Scientist: An aspartate in a loop of archaeal large ribosomal subunit protein uL13 sits ringed by a nanobody's side chains. What holds it there?

The target is: MIVYDASDLVVGRLSSHVAKQLLLGKEIKIINCEKAVLTGSKTTLMSKFGNFKNIGKPFHGPFTPRMPDRILRRSIKRMLPHKLARGREAYKRVMCYIGTPEELKDQNIQTLDDANLTRLKSSNYTKLGDLSRLIGKYDK

The starting nanobody is: QLQLVESGGGLVQAGGSLRLSCTASGSLDYWGWFRQGPGKEREFVAVINLDTGRTYYVDSVKGRFTISRDNAKNTLYLQMNSLKSEDTAVYYCAAKLGSDPFRNYWGKGTRVTVSS

Folding the sequences together gives this model.
């Protein structure tokens, strides 16, 4: 079992690494998901995660998660071959958490230098917690 | 409006040291330094995550540069030791406010020239 601290890690890069480890049979837990960062403009991110309510034009597409732990877990799911049994079994081996659960505080908590926001050439990133708070789903 | 004011740039010989300062007000999430060398794109140098206290550096400056802050003076520092000609650049202070998470704030920059 591996425990990653998502703080200051880019969601996409973290998810890619985690998906590879899950397919190798690893059990993975990810803490502090609200402190991970997404890249992209405000307009792009609000379009992806905002709620669209138009008179006469309801939004009916697949529901996009709005809580930090669910956003990260969905990002990992999309990088797994979930049409195949091994992809679905790999997905069951990952758990994502807001903050740090008490039972995990004594674990060897790791980070991923290759996913750190310092690998970005731009400062155009936003914490998952801040995004969720702005769309009204997270109050921390 | 957040304003960032840098100081401490100048001319220094290779192997020398400089300390850059940046003052700011407000509740910041990230506070750090970028630089832009002649004919190059702006690049990350160092940052503090003010929520956790963690510091990060680009590989080329690790062991030579130290980022720190003085909370009482609302001041961020970049101590630059063992300077190389490759460190010649305009250094920019940058910050993100927690209350405005999609916006980055930049100072006007301070010039550092490292002579060989």
């Amino acid at each position: 079992m591996i425990v990653y601290d998502a703080s200051d890690l880019v969601v996409g890069r973290l998810s890619s690494h985690v998906a590879k480890q899950l397919l190798l049979g690893k059990e993975i837990k990810i803490i502090n998901c609200e402190k991970a960062v997404l890249t992209g403009s405000k307009t792009t991110l609000m379009s992806k995660f905002g709620n669209f309510k138009n008179i006469g034009k309801p939004f009916h597409g697949p529901f996009t998660p709005r809580m930090p732990d669910r956003i990260l877990r969905r990002s990992i799911k999309r990088m797994l071959p979930h049409k195949l049994a091994r992809g679905r079994e790999a997905y069951k081996r990952v758990m994502c958490y807001i903050g740090t659960p008490e039972e995990l505080k004594d674990q060897n908590i790791q980070t991923l230098d290759d996913a750190n926001l310092t690998r970005l050439k731009s400062s155009n990133y936003t914490k998952l917690g801040d995004l969720s708070r702005l769309i009204g789903k997270y109050d921390k | 409006q957040l304003q960032l004011v840098e100081s401490g740039g100048g001319l220094v010989q290779a192997g020398g040291s400089l300390r850059l300062s940046c003052t700011a007000s407000g509740s910041l999430d990230y506070w750090g330094w970028f630089r832009q060398g002649p004919g190059k794109e702006r690049e990350f140098v160092a940052v503090i995550n003010l929520d956790t206290g963690r510091t990060y550096y680009v590989d080329s400056v690790k062991g030579r540069f130290t980022i720190s802050r003085d909370n009482a003076k609302n001041t961020l520092y970049l101590q630059m030791n063992s300077l190389k000609s490759e460190d010649t650049a305009v250094y920019y202070c940058a910050a993100k406010l927690g209350s405005d998470p999609f916006r980055n704030y930049w100072g006007k920059g301070t010039r550092v020239t490292v002579s060989s």

Colleague: That is target D8, hydrogen bonded by binder Y30, N49 and Y56, counting along each chain rather than by an antibody scheme. All structures and binding changes here come from a model's assessment of each interface, not from measurement. Each mutant is built on the best design so far, the reference, and compared with it.

Scientist: What does L50W do in the binder's CDR2 loop?

Colleague: L50 has no lasting target contact. The mutation is predicted to improve binding and enters the reference. W50 makes no lasting contact either, and binder D51 loses its salt bridge to target K35, so the contacts don't explain the gain.

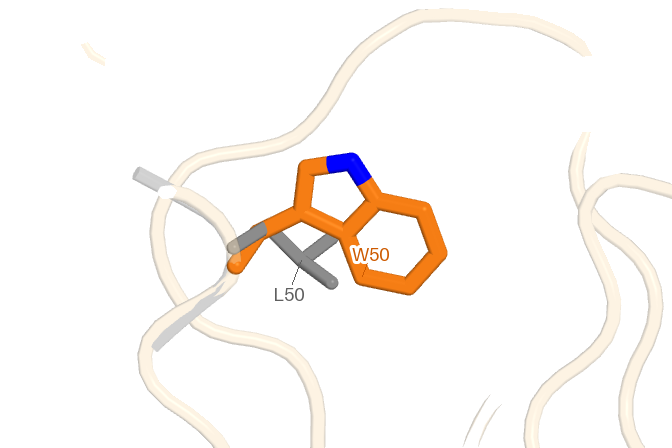
L50W is shown with the old side chain gray and the new orange; target residues, blue in close-ups, are too distant to appear here. Each close-up shows one of several predicted models, with close polar atoms joined by dashes; the discussion ignores those that don't recur across predictions.

Scientist: How about Y30H in CDR1 with G98E in CDR3?

Colleague: Besides bonding to D8, Y30 lies against target L117, Y125 and K127. G98's backbone hydrogen bonds to target R133. Predicted affinity is far lower, with no reliable binding arrangement. Histidine may fall short of D8, or glutamate may crowd the loop.

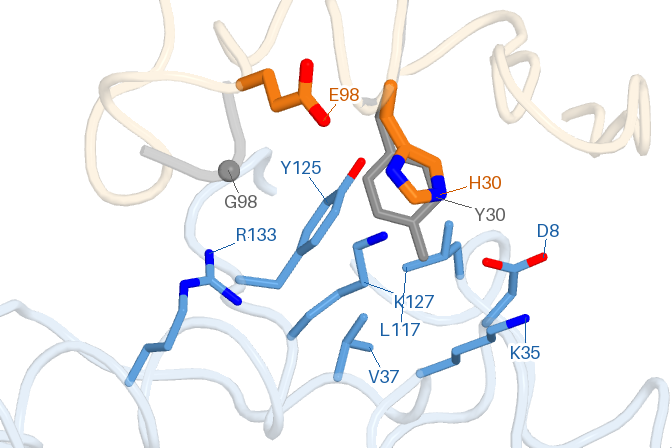
Y30H and G98E are overlaid on the reference pose near target D8, Y125 and R133.

Scientist: And R54L with F102H?

Colleague: R54, in CDR2, forms a salt bridge with D5 on a target strand. F102, in CDR3, rests against target helix residues K42, L45, M46 and L134. This is expected to be a much weaker binder, and its placement is uncertain. Losing either the charge pair or the nonpolar packing could be responsible.

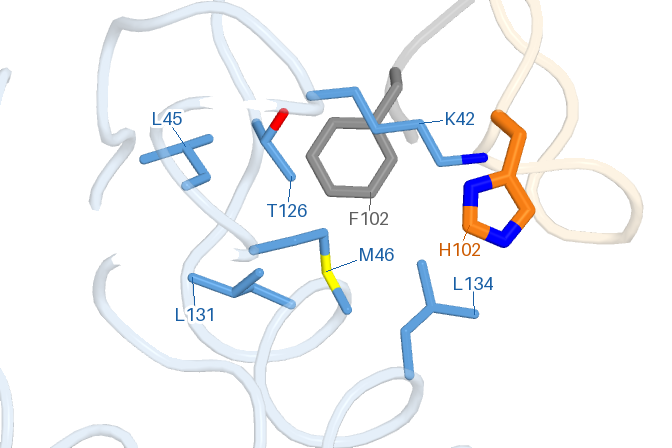
F102H is overlaid on the reference pose among target K42, L45, M46 and L134.

Scientist: What about Y30W and G98H?

Colleague: These replace the tyrosine at target D8 and the glycine at R133. They are predicted to impair binding severely, leaving no trustworthy contacts to read. Extra bulk may fit poorly at either position.

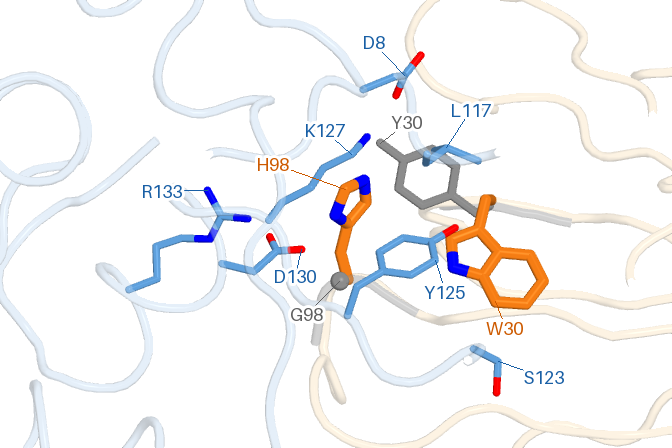
Y30W and G98H appear with target D8, Y125, D130 and R133.

Scientist: Suppose we combine D29K and Y56Q?

Colleague: D29, in CDR1, pairs with target K127, though the like-charged D130 is close. Y56 bonds to target D8 and touches N116 and T118. Predicted affinity is much lower, and the docking is unresolved. Lysine may repel K127, while glutamine lacks tyrosine's broad packing face.

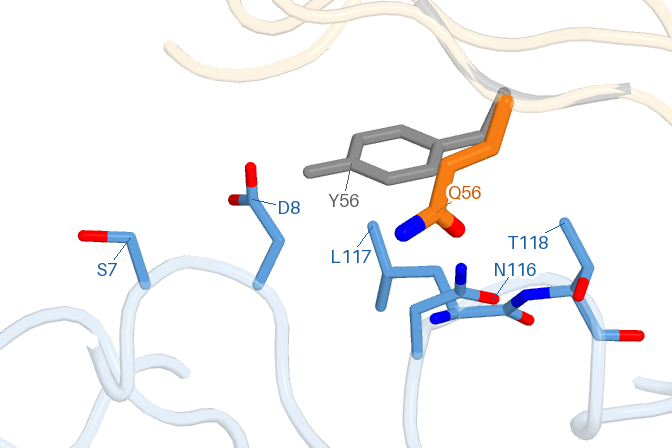
Y56Q is overlaid on the reference pose beside target D8, N116 and T118.

Scientist: What happens with R54W and F102Q?

Colleague: The old residues supply the bridge to target D5 and the packing around L45. The mutant is expected to be a far weaker binder, with no dependable pose. Tryptophan cannot replace the charge, and glutamine probably suits the nonpolar patch poorly.

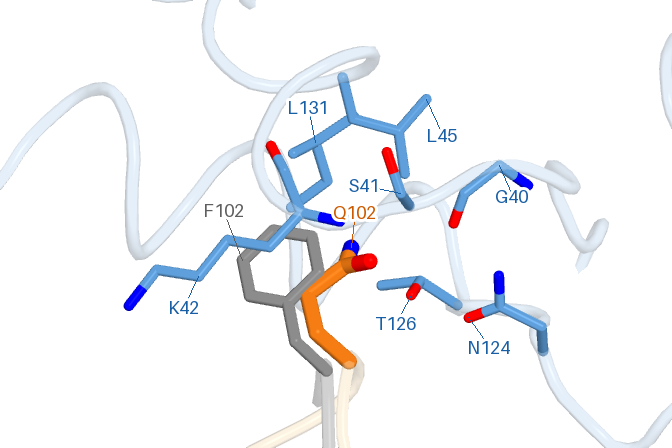
F102Q is overlaid on the reference pose near target K42, L45 and L131.

Scientist: And N49I with D51Y, both in CDR2?

Colleague: N49 hydrogen bonds to target D8, while D51 now has no stable partner. Together the mutations are predicted to impair binding greatly, and the geometry is uncertain. Isoleucine cannot keep that bond, though the added tyrosine may also interfere.

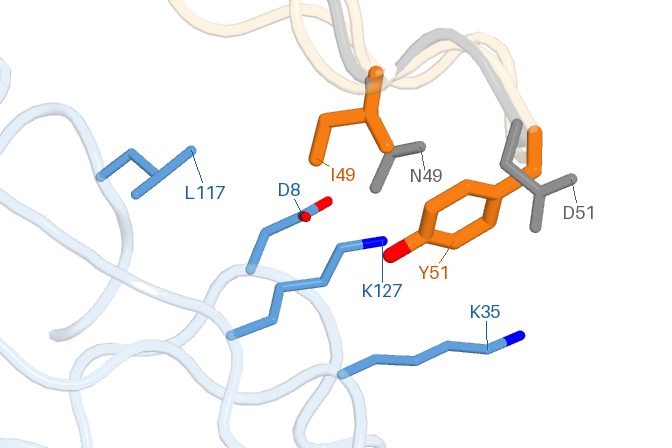
N49I and D51Y are overlaid on the reference pose near target D8 and K35.

Scientist: What do L97I and N104T do in CDR3?

Colleague: L97 has no persistent contact. N104 nestles against S123 in a target loop, hydrogen bonding to its side chain and backbone. Predicted affinity is higher, and both mutations join the reference. T104 keeps those contacts and I97 adds none, so the contacts reveal neither the reason nor which mutation helps.

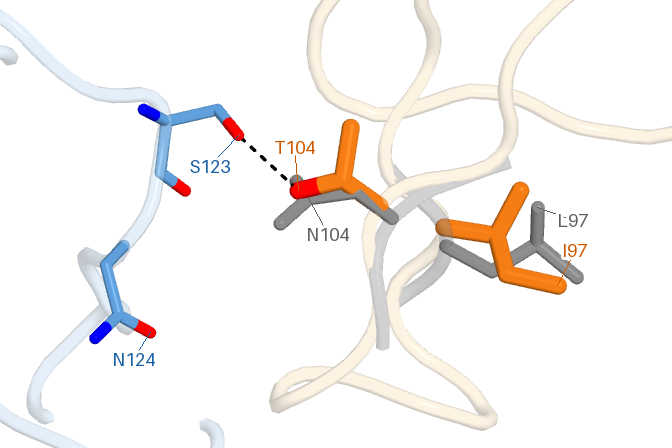
L97I and N104T appear with target S123 and N124.

Scientist: How does D29W fare alone?

Colleague: It removes the acid that pairs with target K127 near D130. Predicted affinity is far lower. W29 lies against target T126 and K127, but that packing apparently cannot make up for the salt bridge, even with the like charge gone.

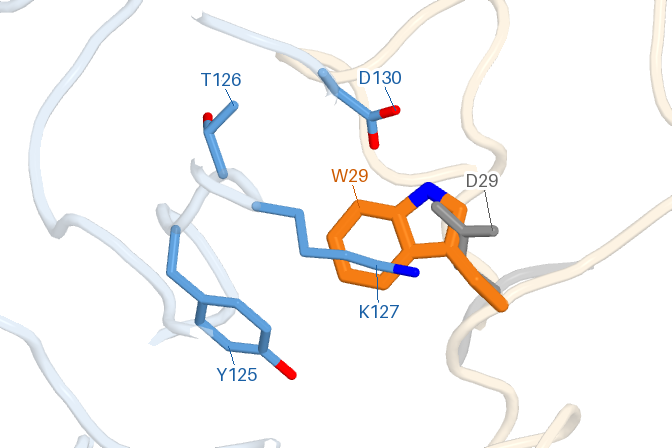
D29W appears beside target T126, K127 and D130.

Scientist: What about R54Y with G98H?

Colleague: R54 bridges to target D5, and G98's backbone bonds to R133. This is expected to be a much weaker binder, without a clear placement. Every R54 replacement so far removes the charge, a plausible cause, but each comes with a second mutation.

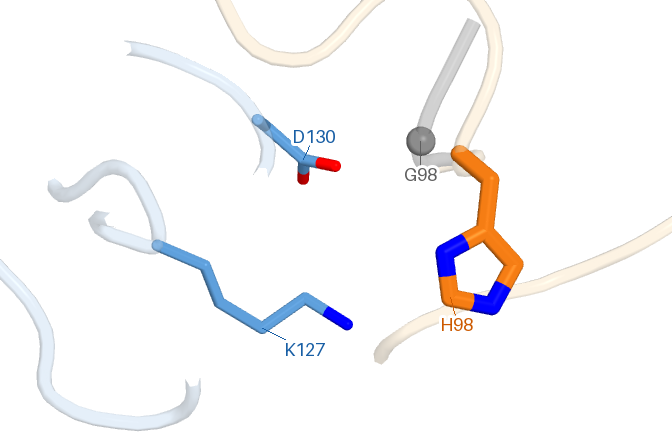
G98H is overlaid on the reference pose near target K127 and D130.

Scientist: And K96A, near the start of CDR3?

Colleague: K96 hydrogen bonds to the backbone of target S123 and Y125 and leans on Y125. The mutation is predicted to impair binding sharply, and no credible pose emerges. Alanine presumably lacks both the reach and the donor group to hold that loop.

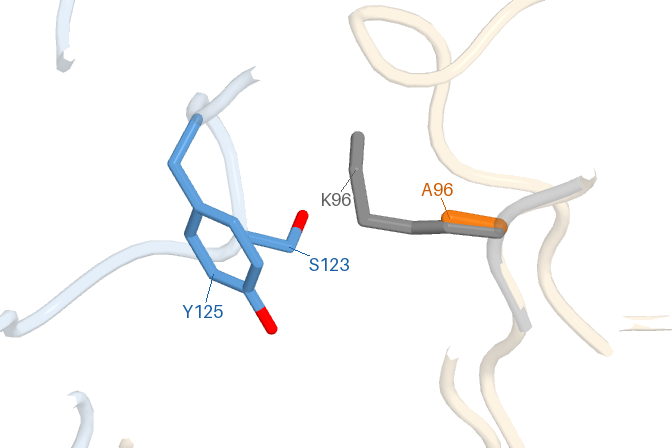
K96A is overlaid on the reference pose beside target S123 and Y125.

Scientist: What comes of L28T and W31M in CDR1?

Colleague: Neither old residue consistently touches the target. The mutant is expected to be a stronger binder and becomes the reference. The new residues make no steady contact either, but binder F44, V47 and K96 gain packing against target K121, L117 and S123, respectively. The pair may let the nanobody settle closer.

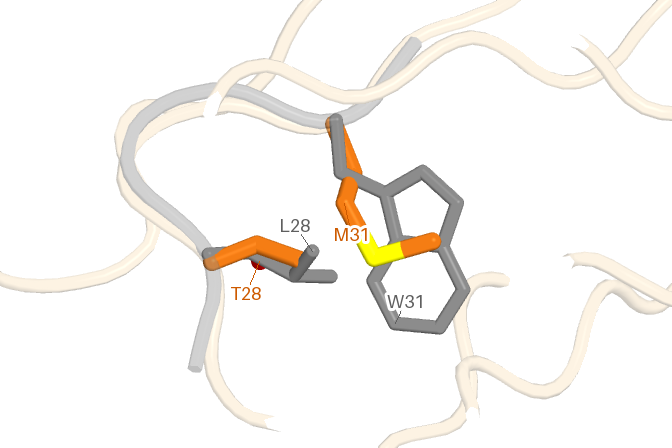
L28T and W31M are shown, with no target residue near enough to draw.

Scientist: What does Y30F do?

Colleague: Y30 still bonds to target D8 and lies against L117, Y125 and K127. Predicted affinity is much lower, with no reliable docking. Only the hydroxyl is removed, which suggests that its bond to D8 is central.

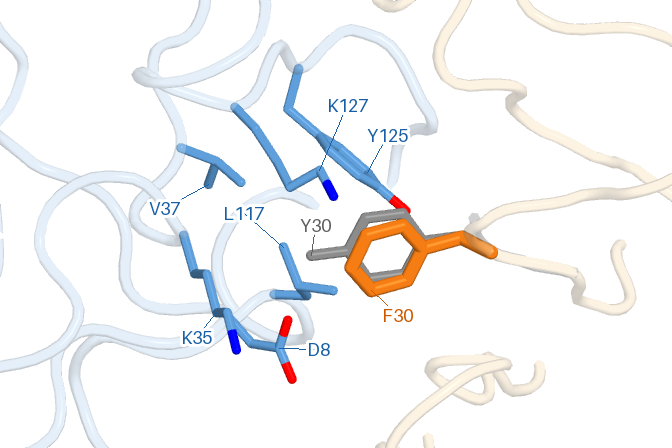
Y30F is overlaid on the reference pose among target D8, L117, Y125 and K127.

Scientist: And D51E together with K96L?

Colleague: D51 only grazes target K35, whereas K96 grips S123 and Y125. The pair is predicted to impair binding heavily, leaving the pose in doubt. Given K96A, losing the lysine's hydrogen bonds could suffice, though D51E's share is unknown.

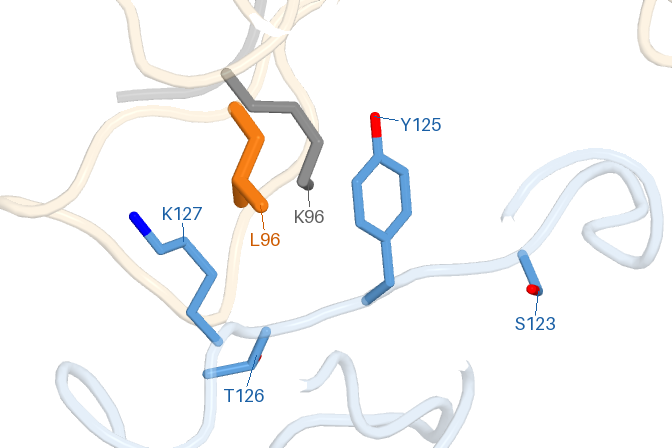
K96L appears with target S123, Y125, T126 and K127.

Scientist: How about F102Y with T104P?

Colleague: F102 fills the patch around target L45 and L134, and T104 touches and bonds to S123. This is expected to be a far weaker binder, and its contacts are uncertain. Tyrosine adds a polar group, while proline removes a hydroxyl and constrains the backbone; either might hurt.

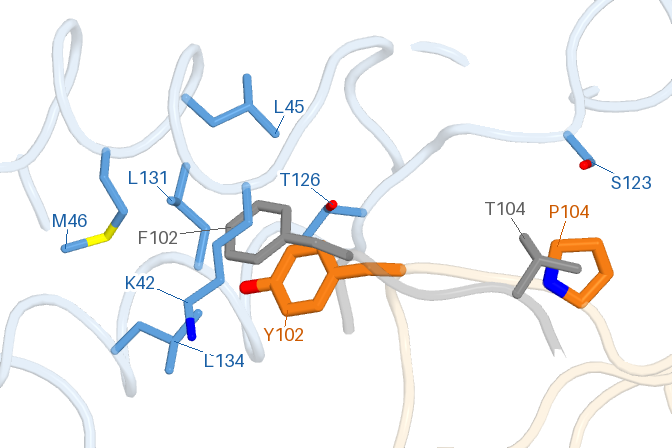
F102Y and T104P appear with target L45, M46, S123 and L134.

Scientist: What about T104S?

Colleague: Threonine offers target S123 both a hydrogen bond and packing. With serine, predicted affinity is far lower. S104 bonds to S123's side chain and backbone but loses the packing, and binder F44 loses its contact with target K121. Hydrogen bonding alone seems insufficient, since both asparagine and threonine also fill space here.

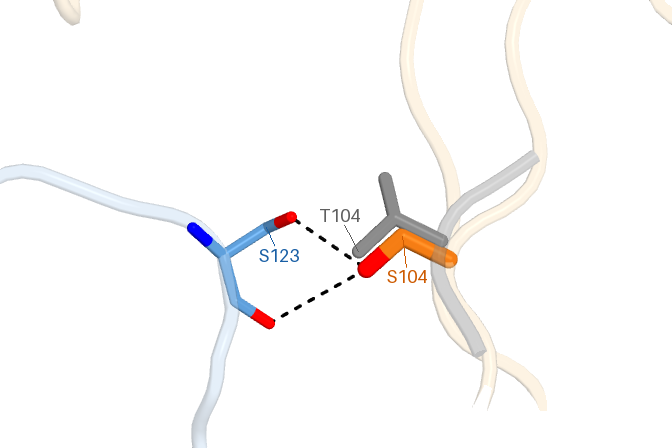
T104S appears beside target S123.

Scientist: And Y30F combined with G98E?

Colleague: Y30 bonds to target D8, while G98 now just brushes D130 and R133. The mutations are predicted to impair binding severely, with no convincing placement. Y30F is already very costly alone, so this says little about G98E.

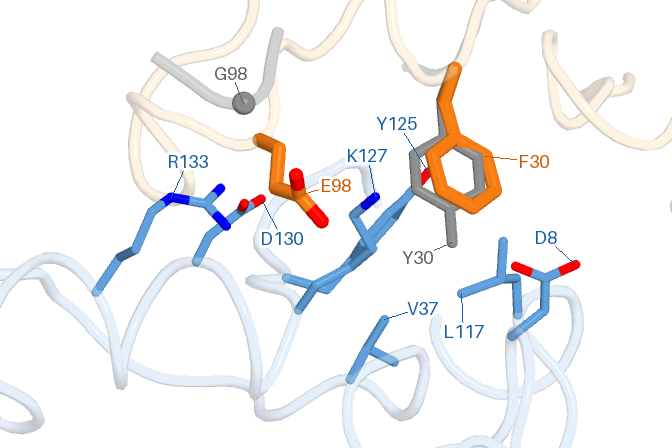
Y30F and G98E are overlaid on the reference pose near target D8, D130 and R133.

Scientist: What does F102Y do by itself?

Colleague: F102 contacts target K42, L45, M46, T126 and L134. The mutant is expected to be a much weaker binder and cannot be placed with confidence. The extra hydroxyl probably lacks room or a polar partner in this largely nonpolar patch.

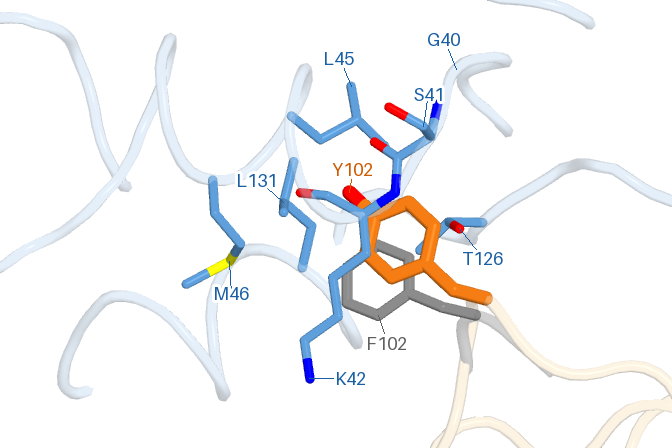
F102Y is overlaid on the reference pose among target K42, L45, M46 and T126.

Scientist: Which design comes out best overall?

Colleague: The one carrying L28T, W31M, L50W, L97I and N104T. Its predicted affinity is far higher than the starting nanobody's, and its interface is modelled with confidence.

Its sequence is: QLQLVESGGGLVQAGGSLRLSCTASGSTDYMGWFRQGPGKEREFVAVINWDTGRTYYVDSVKGRFTISRDNAKNTLYLQMNSLKSEDTAVYYCAAKIGSDPFRTYWGKGTRVTVSS

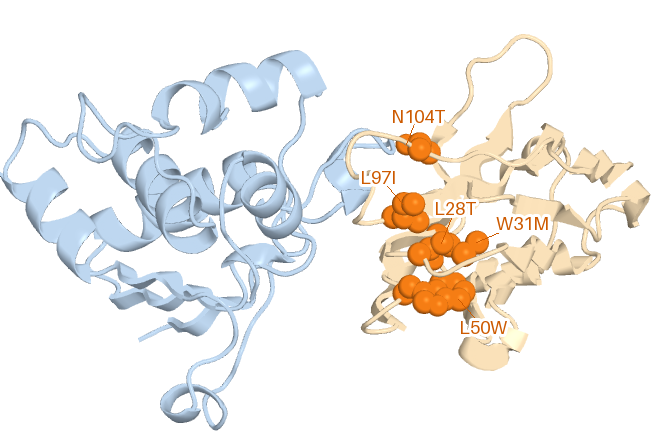
The final complex shows the target in pale blue, the binder in pale orange and the mutated side chains as orange spheres.

Scientist: So what does this target want from a binder?

Colleague: The predictions favor hydrogen bond donors around target D8, from binder Y30, N49 and Y56, with the clearest evidence for Y30's hydroxyl. Along the target's S123 to Y125 loop, they favor lysine at binder position 96 to reach the backbone, and a residue at 104 that both bonds and packs. Against the target helices, they favor phenylalanine's plain ring at 102. Opposite charges complete the interface, with binder D29 facing target K127 and binder R54 facing target D5, although no mutant isolates R54, N49 or Y56.

They disfavor removing the hydroxyl at 30, adding one at 102, shrinking 96 or 104, or trading the charge at 29 for bulk. Keeping G98 is prudent, though its own role is unresolved. The predicted gains come from mutants that preserve these core contacts and mostly change residues with no direct hold on the target.